The target is a SirB1 N-terminal domain-containing protein.

Target sequence: MAGPLYFEPPTALQYFASLVAEDASLSVVEAAVAIAQDLDPELDAQAVLAQIDELAERLRRRMPADAGPVHKLRMLNRYFFDELGFAGNVNDYYDPRNSSLGEVLRTRRGIPVTLALLYVELATQLGLPAAGVSFPGHFLVKLTLPRGEVVLDPFSGHSLSREELEERLWPYRQRHGLVGDYEMPLGLFLQAAGPRETLARLLRNLKEIHRSAGDRERLLAALERLVILLPEDWSERRDRGLVHAELGHHEAAARDLSDYLIHCPDAEDAPALRARLAQLSGPCRPTLH

Starting minibinder sequence: MNLEEVAKKILELVKQLSPEVREALGWVPFGYSEKDIEILEELEKLRIEMYKVVREIDRRNGR

Backbone model:
């Protein structure tokens, strides 16, 4: 037994960090599968990726060589929503398995963002320009056609008109005072979501699911990935610090809360967090200096 | 930034877009001038910041 007795393969976090390190090489699907492995460590990532490729290839072989974009879209929608049976999980919307691409592929049930990820990947492999849309309250898909764009609700399989999109947006505008002089154009909310924004939406879903379930270990796993993905989102750093404090990880909590306070000194929660940080740093002392 | 400040920055940049692009904002990703592309990239950043501010307001208010 010569040489080192241990080997240090990359941790799951180091692997995730490598997947999202550079925008140019970031595969949203690979990163989403890595997130799914947190829920299911036995998930075979290469098998999931190969299954998606196989689904795309099966439709591509049936596609007429001269199919135009509208015909491709019609065939993709029938294939994805009718033949394969993908749909929103209305019965168990908050089940964390709906956020796992492996489980969505098995059950044909997901949430808007995981269904959008699969749909956009298939569309892209078929030569249809498609992107996710981080729409308030409900992740959507848009497709670019020669004469305009189609917005699709991946949860239901239905296309949405401008009027329907405005109707969905109205409660958000009202709730947040984004009306009148502060009314944003609809098109702002229909910008394509980049890979990081898409993954952040997925991880925030998991964050809220695990917080509601009281599963602090899985909540921390989602927050670790959010901080890696969005290192300048100090709110996620604060939230990780608060979870560390709940788990008794006082040094990690203090580090995260200090980073938040340095970068967000005027936040409304800063006074309360300074008090919390003082408690974490050691025994409570009488006012001395 | 608070929500009012982000909203004002967004609306000011929207006014600087060419009229065609302003009408099409977020719908058509091709054929824009280099100046329009720069503005749209900044609008993406501000939209993401606005979403972050809204999430913080909702957190403080209990969702």
């Amino acid at each position: 037994m010569a040489g080192p007795l241990y080997f240090e393969p990359p941790t799951a976090l180091q692997y995730f960090a490598s997947l999202v390190a550079e925008d140019a090489s970031l595969s949203v699907v690979e990163a989403a599968v890595a997130i799914a492995q947190d829920l299911d460590p036995e998930l075979d990532a290469q098998a999931v990726l190969a299954q998606i490729d196989e689904l795309a290839e099966r439709l591509r072989r049936r596609m007429p060589a001269d199919a135009g974009p509208v015909h491709k879209l019609r065939m993709l929608n029938r294939y994805f929503f009718d033949e394969l049976g993908f749909a929103g999980n209305v019965n168990d919307y908050y089940d964390p398995r709906n956020s796992s691409l492996g489980e969505v592929l098995r059950t044909r049930r997901g949430i808007p963002v995981t269904l959008a990820l699969l749909y956009v990947e298939l569309a892209t492999q078929l030569g249809l320009p498609a992107a996710g849309v981080s729409f308030p309250g409900h992740f959507l898909v848009k497709l670019t056609l020669p004469r305009g764009e189609v917005v699709l609700d991946p949860f239901s399989g239905h296309s949405l008109s401008r009027e329907e999109l405005e109707e969905r947006l109205w409660p958000y505008r009202q709730r947040h005072g984004l009306v009148g002089d502060y009314e944003m154009p609809l098109g702002l909310f229909l910008q394509a979501a980049g890979p990081r924004e898409t993954l952040a939406r997925l991880l925030r879903n998991l964050k809220e699911i695990h917080r509601s379930a009281g599963d602090r270990e899985r909540l921390l796993a989602a927050l670790e990935r959010l901080v890696i993905l969005l290192p300048e989102d100090w709110s996620e750093r604060r939230d990780r610090g608060l979870v560390h404090a709940e788990l008794g990880h006082h040094e990690a909590a203090a580090r995260d809360l200090s980073d938040y306070l340095i970068h967000c000194p005027d936040a409304e929660d800063a006074p309360a967090l300074r008090a919390r940080l003082a408690q974490l740093s050691g025994p409570c002392r009488p006012t001395l200096h | 930034m608070n929500l009012e400040e982000v909203a004002k920055k967004i609306l000011e940049l929207v006014k600087q877009l060419s009229p065609e692009v302003r009408e099409a904002l977020g719908w058509v990703p091709f054929g824009y001038s280099e100046k329009d592309i720069e503005i749209l990239e900044e609008l993406e950043k501000l939209r993401i910041e606005m979403y972050k501010v809204v999430r913080e307001i909702d957190r403080r208010n209990g969702r």

All structures and binding changes described here are computational predictions rather than experimental observations.

## Variant 1: positions 43 and 51

Changing the binder's Leu43 to Ile and Tyr51 to His sends computed binding sharply down from the starting design, which remains the template for further changes. In the template, both lie in helix 3: Leu43 rests against the target's Leu188, while Tyr51 hydrogen-bonds to the backbone of target Ser134 and packs against Ser134, Pro136 and Phe189. The variant has no reliable pose. Altered branching or a smaller, more polar ring could each spoil the fit.

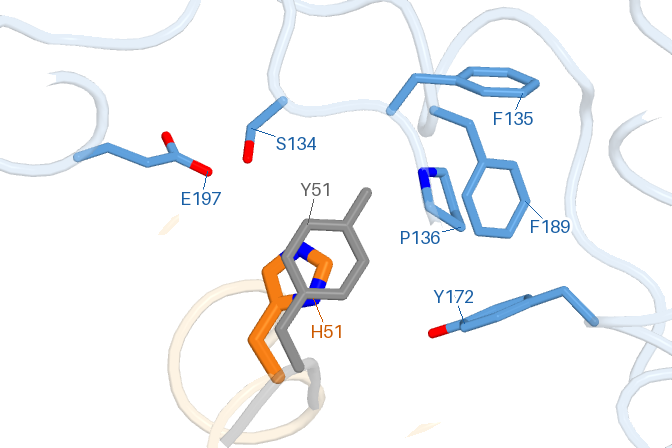
Tyr51 to His near target Ser134, Pro136 and Phe189, with the old side chain gray, the new one orange and target residues blue. The close-ups each come from a single predicted structure, whose polar contacts are dashed; some don't hold up in repeat predictions, and the text doesn't count them.

## Variant 2: position 47

Computed binding falls steeply when Arg47 in helix 3 changes to Lys. The arginine lies against the target's Leu188, hydrogen-bonds to its backbone and to Gln191, and forms a salt bridge with Glu197. With lysine, the binder cannot be placed confidently. Charge is conserved, so the loss probably reflects the reach and multiple hydrogen-bond donors of the guanidinium group.

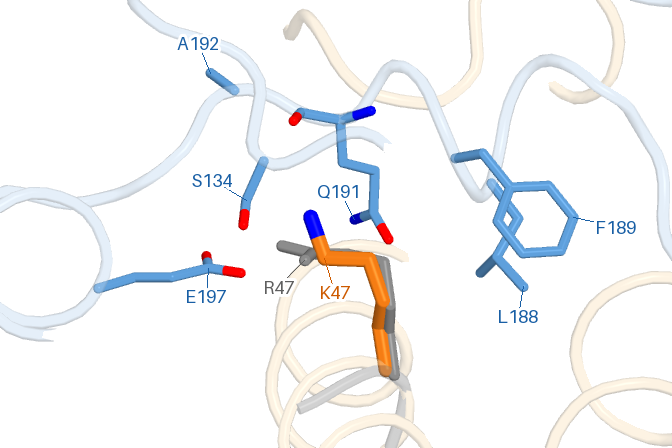
Arg47 to Lys, with target Leu188, Gln191 and Glu197.

## Variant 3: positions 44 and 55

Glu44 to Asp together with Arg55 to Lys takes computed binding far down. In helix 3 of the template, Glu44 sits near the target's like-charged Glu197, and Arg55 forms a salt bridge with target Asp233 while lying against Arg204. Both changes keep the charge but shorten the side chain. No dependable pose emerges to show which matters more.

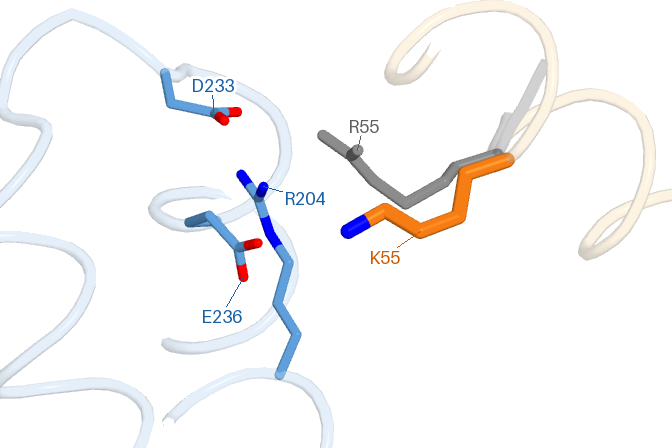
Arg55 to Lys, with target Arg204, Asp233 and Glu236.

## Variant 4: positions 4 and 58

With Glu4 changed to Tyr and Asp58 to Gly, computed binding goes down. Glu4, in helix 1, both touches and hydrogen-bonds to the target's Tyr182, whereas tyrosine keeps only the packing. Asp58 grazes target Arg175 and His176, and glycine makes no lasting contact. The backbone hydrogen bond from binder Leu40 to target Gln191 also disappears. The lost bonds may contribute, as may glycine's flexibility.

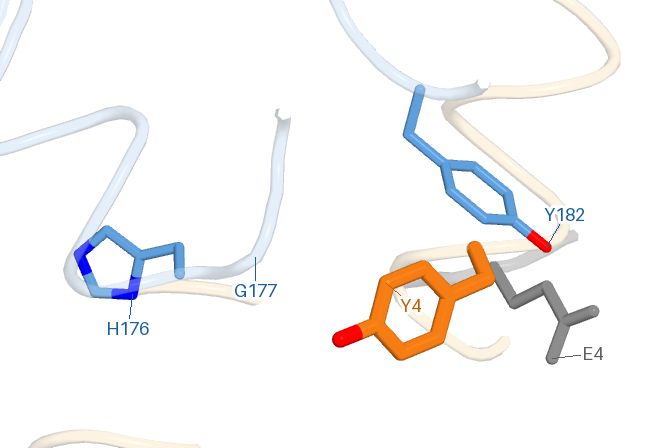
Glu4 to Tyr, with target His176, Gly177 and Tyr182.

## Variant 5: positions 4 and 11

A large drop in computed binding follows Glu4 to Ser and Leu11 to Glu, both in helix 1. The template's Leu11 nestles against the target's Tyr182 and Met184, a poor setting for a carboxylate, and serine may be too short to replace Glu4's hydrogen bond to Tyr182. With the pose uncertain and the changes paired, neither explanation is established.

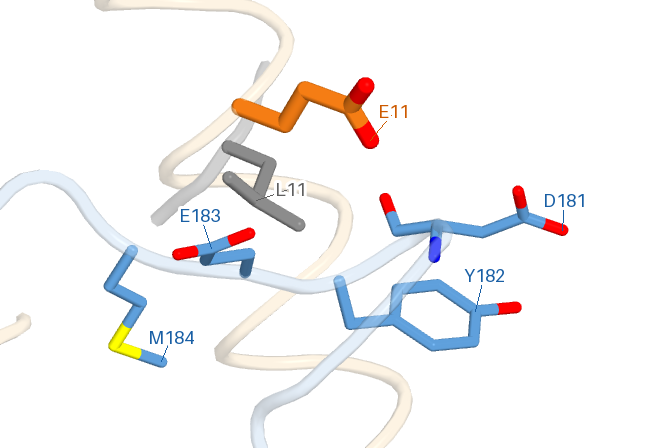
Leu11 to Glu, with target Tyr182 and Met184.

## Variant 6: position 27

Trp27 to Phe leaves computed binding essentially level, and the template is retained. This loop tryptophan contacts the target's Glu149, Val151 and Leu190. Phenylalanine lets go of Val151 but keeps the others, suggesting that a smaller aromatic ring suffices.

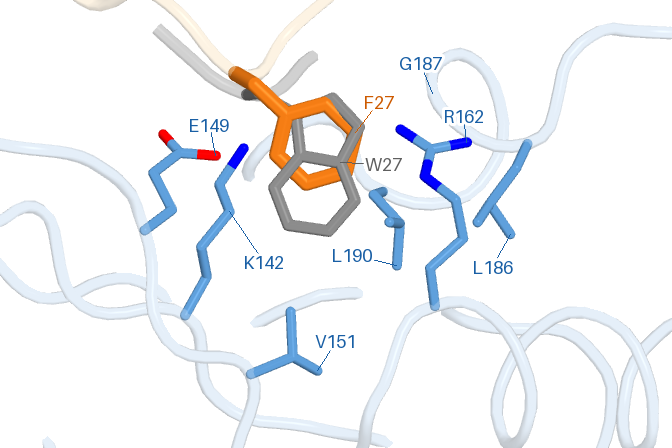
Trp27 to Phe, with target Glu149, Val151 and Leu190.

## Variant 7: position 4

Glu4 to Phe, made alone, brings computed binding down. The ring meets the target's Gly177 and Tyr182 but cannot keep the hydrogen bond to Tyr182. Farther away, binder Leu40 loses its backbone hydrogen bond to target Gln191, and binder Arg47 its bond to the backbone of target Leu188. As with tyrosine, aromatic packing appears a poor substitute for glutamate's polar contact.

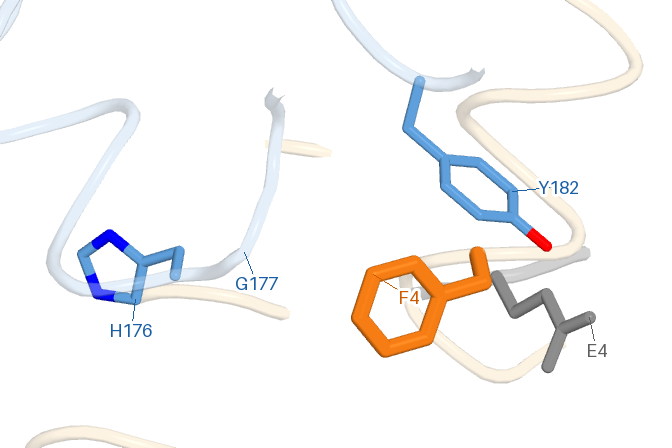
Glu4 to Phe, with target Gly177 and Tyr182.

## Variant 8: position 44

Computed binding goes up when Glu44 changes to Arg, and this variant becomes the template. The glutamate lies close to the target's Glu197, whereas the arginine only brushes target Gln191 and Ala192. No new salt bridge appears, so the gain probably comes from relieving repulsion between like charges.

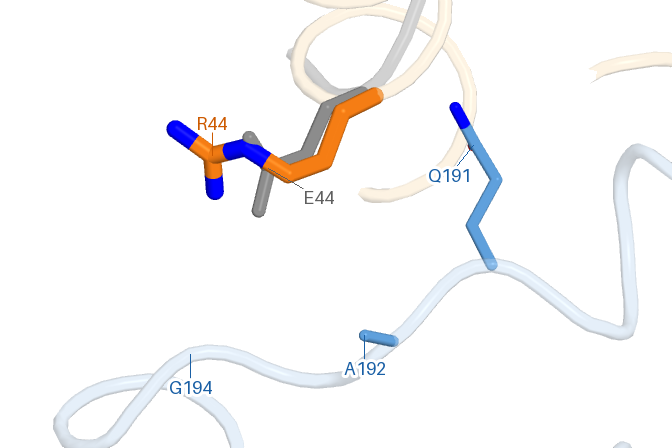
Glu44 to Arg, with target Gln191 and Ala192.

## Variant 9: positions 25 and 54

Leu25 to Ser with Val54 to Ile moves computed binding up, and both changes join Arg44 in the template. In the loop, Leu25 covers the target's Pro185, Gly187 and Leu188, while serine makes only glancing contact with Arg162, Gly187 and Leu190. In helix 3, Ile54 meets target Tyr172 and His176 as valine does, perhaps filling the space better.

Other contacts shift too. Binder Ala7 now reaches target Tyr182, and binder Met50 reaches target Leu178. Binder Leu3 leaves target His176 and Leu178, and Arg47 gives up its hydrogen bond to target Gln191. The gain may reflect this resettling and cannot be assigned to either change.

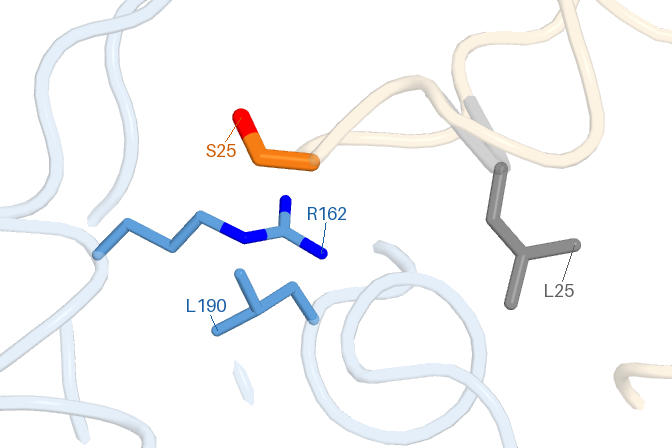
Leu25 to Ser near target Arg162 and Leu190, with the old binder superimposed on the new pose.

## Variant 10: position 51

Changing Tyr51 to Phe makes little difference to computed binding and is not carried forward. Phenylalanine loses the hydrogen bond and packing with the target's Ser134, along with contact to Tyr172, but stays against Pro136 and Phe189. The hydrophobic ring therefore seems more important than the hydroxyl.

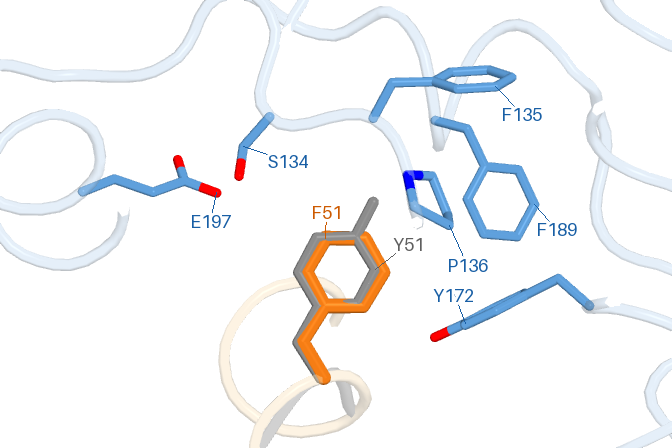
Tyr51 to Phe, with target Ser134, Pro136, Tyr172 and Phe189.

## Variant 11: positions 52 and 58

Lys52 to Pro combined with Asp58 to Ser drives computed binding far down, leaving no credible pose. The original contacts are slight: Lys52 skims the target's Glu232 and Asp233, and Asp58 its Arg175 and His176. Proline, which lacks a backbone amide hydrogen, could distort helix 3. However, both variants that replace Asp58 fare worse, so its loss may also contribute.

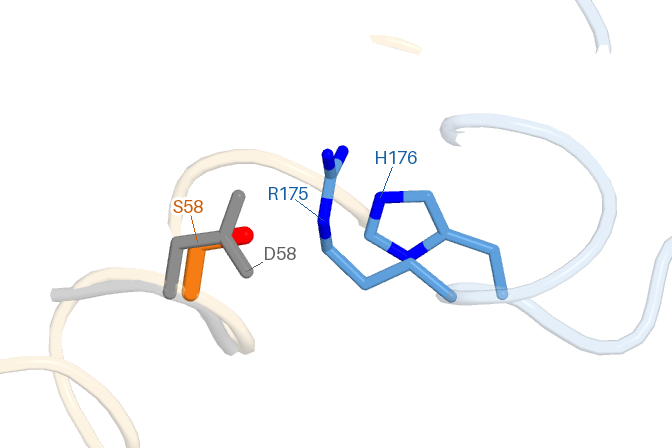
Asp58 to Ser, with target Arg175 and His176.

## Variant 12: position 28

Computed binding holds roughly steady with Val28 changed to Phe, so the template keeps valine. This loop residue scarcely reaches the target's Lys142, Thr144 and Glu149. Phenylalanine settles against Glu149, and binder Lys52 comes to rest on target Asp233. A nonpolar ring may gain little from such a polar surface.

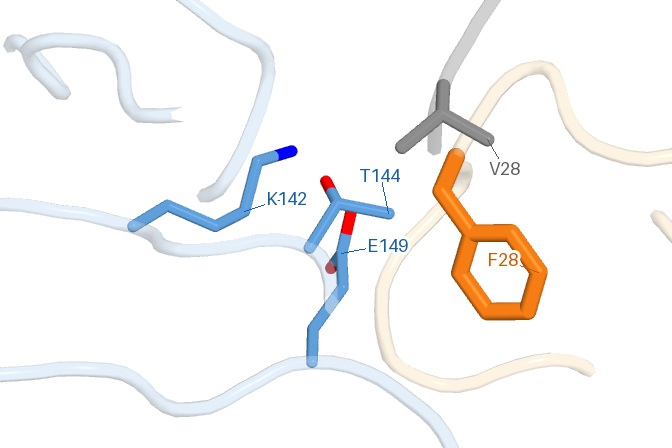
Val28 to Phe, with target Lys142, Thr144 and Glu149.

## Variant 13: position 43

Leu43 to Tyr pushes computed binding steeply down. Tyrosine keeps leucine's contact with the target's Leu188 and adds Gln191. Binder Arg47 also regains its hydrogen bond to Gln191, and binder Met50 reaches Leu188. These added contacts do not explain the loss. Since the variant containing Ile43 also fares badly, the site may depend on leucine's particular shape.

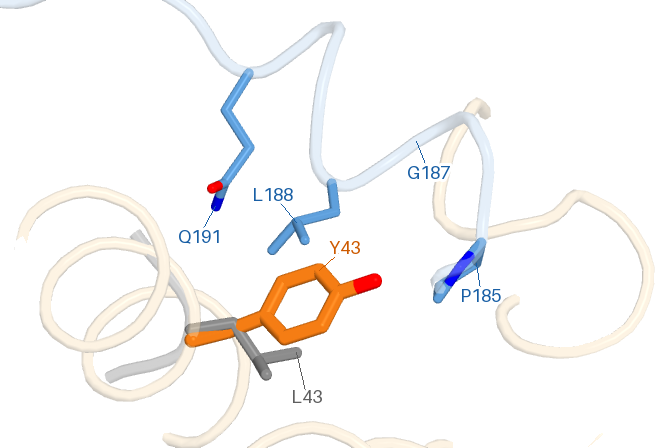
Leu43 to Tyr, with target Leu188 and Gln191.

## Variant 14: positions 8 and 26

Lys8 to Leu and Gly26 to Leu together leave computed binding about where it is, and neither is adopted. In helix 1, Leu8 lies against the target's Tyr182 just as lysine does. In the loop, Leu26 packs against target Glu149 and Leu190, where glycine only grazes Lys142 and Glu149. Binder Arg44 gains a backbone hydrogen bond to target Gln191. These additions may be too small to matter, or the changes may offset each other.

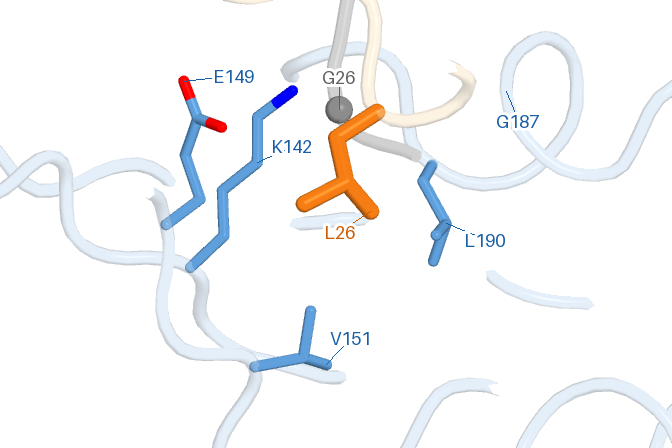
Gly26 to Leu, with target Lys142, Glu149 and Leu190.

## The resulting design

The best design is variant 9, carrying Leu25 to Ser, Glu44 to Arg and Val54 to Ile. Its computed binding is far above that of the starting design, and its interface is confidently predicted.

Final sequence: MNLEEVAKKILELVKQLSPEVREASGWVPFGYSEKDIEILEELRKLRIEMYKVIREIDRRNGR

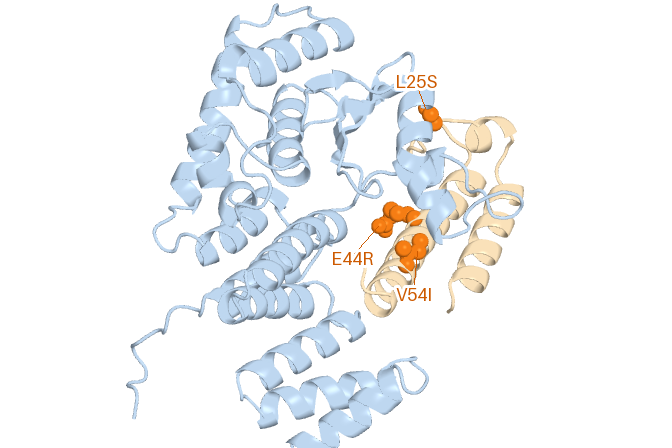
The final complex, with the target pale blue, the binder pale orange and side chains that differ from the start as orange spheres.

The predictions favor an interface carried by the binder's helices 1 and 3. In helix 3, they favor leucine at 43 against target Leu188, arginine at 47 bridging the Leu188 backbone and Glu197, and tyrosine or phenylalanine at 51 against Pro136 and Phe189. Arginine is preferred to glutamate at 44. Isoleucine at 54 and serine at 25 are supported only as a pair. Binder Arg55, Glu56, Arg59 and Arg60 form salt bridges with target Asp233, Arg238, Asp269 and Glu268, respectively, although none is tested alone.

In helix 1, the predictions favor glutamate at 4 for its hydrogen bond to target Tyr182, with nonpolar Ile10, Leu11 and Val14 covering the target surface from Tyr182 to Leu188. The loop at binder positions 26 to 28 tolerates changes without clear benefit.

The predictions argue against lysine at 47, tyrosine at 43, an aromatic ring at 4 and negative charge beside target Glu197. On the weaker evidence of paired changes, they also discourage a charge at 11, histidine at 51, proline within helix 3 and the replacement of Arg55 or Asp58.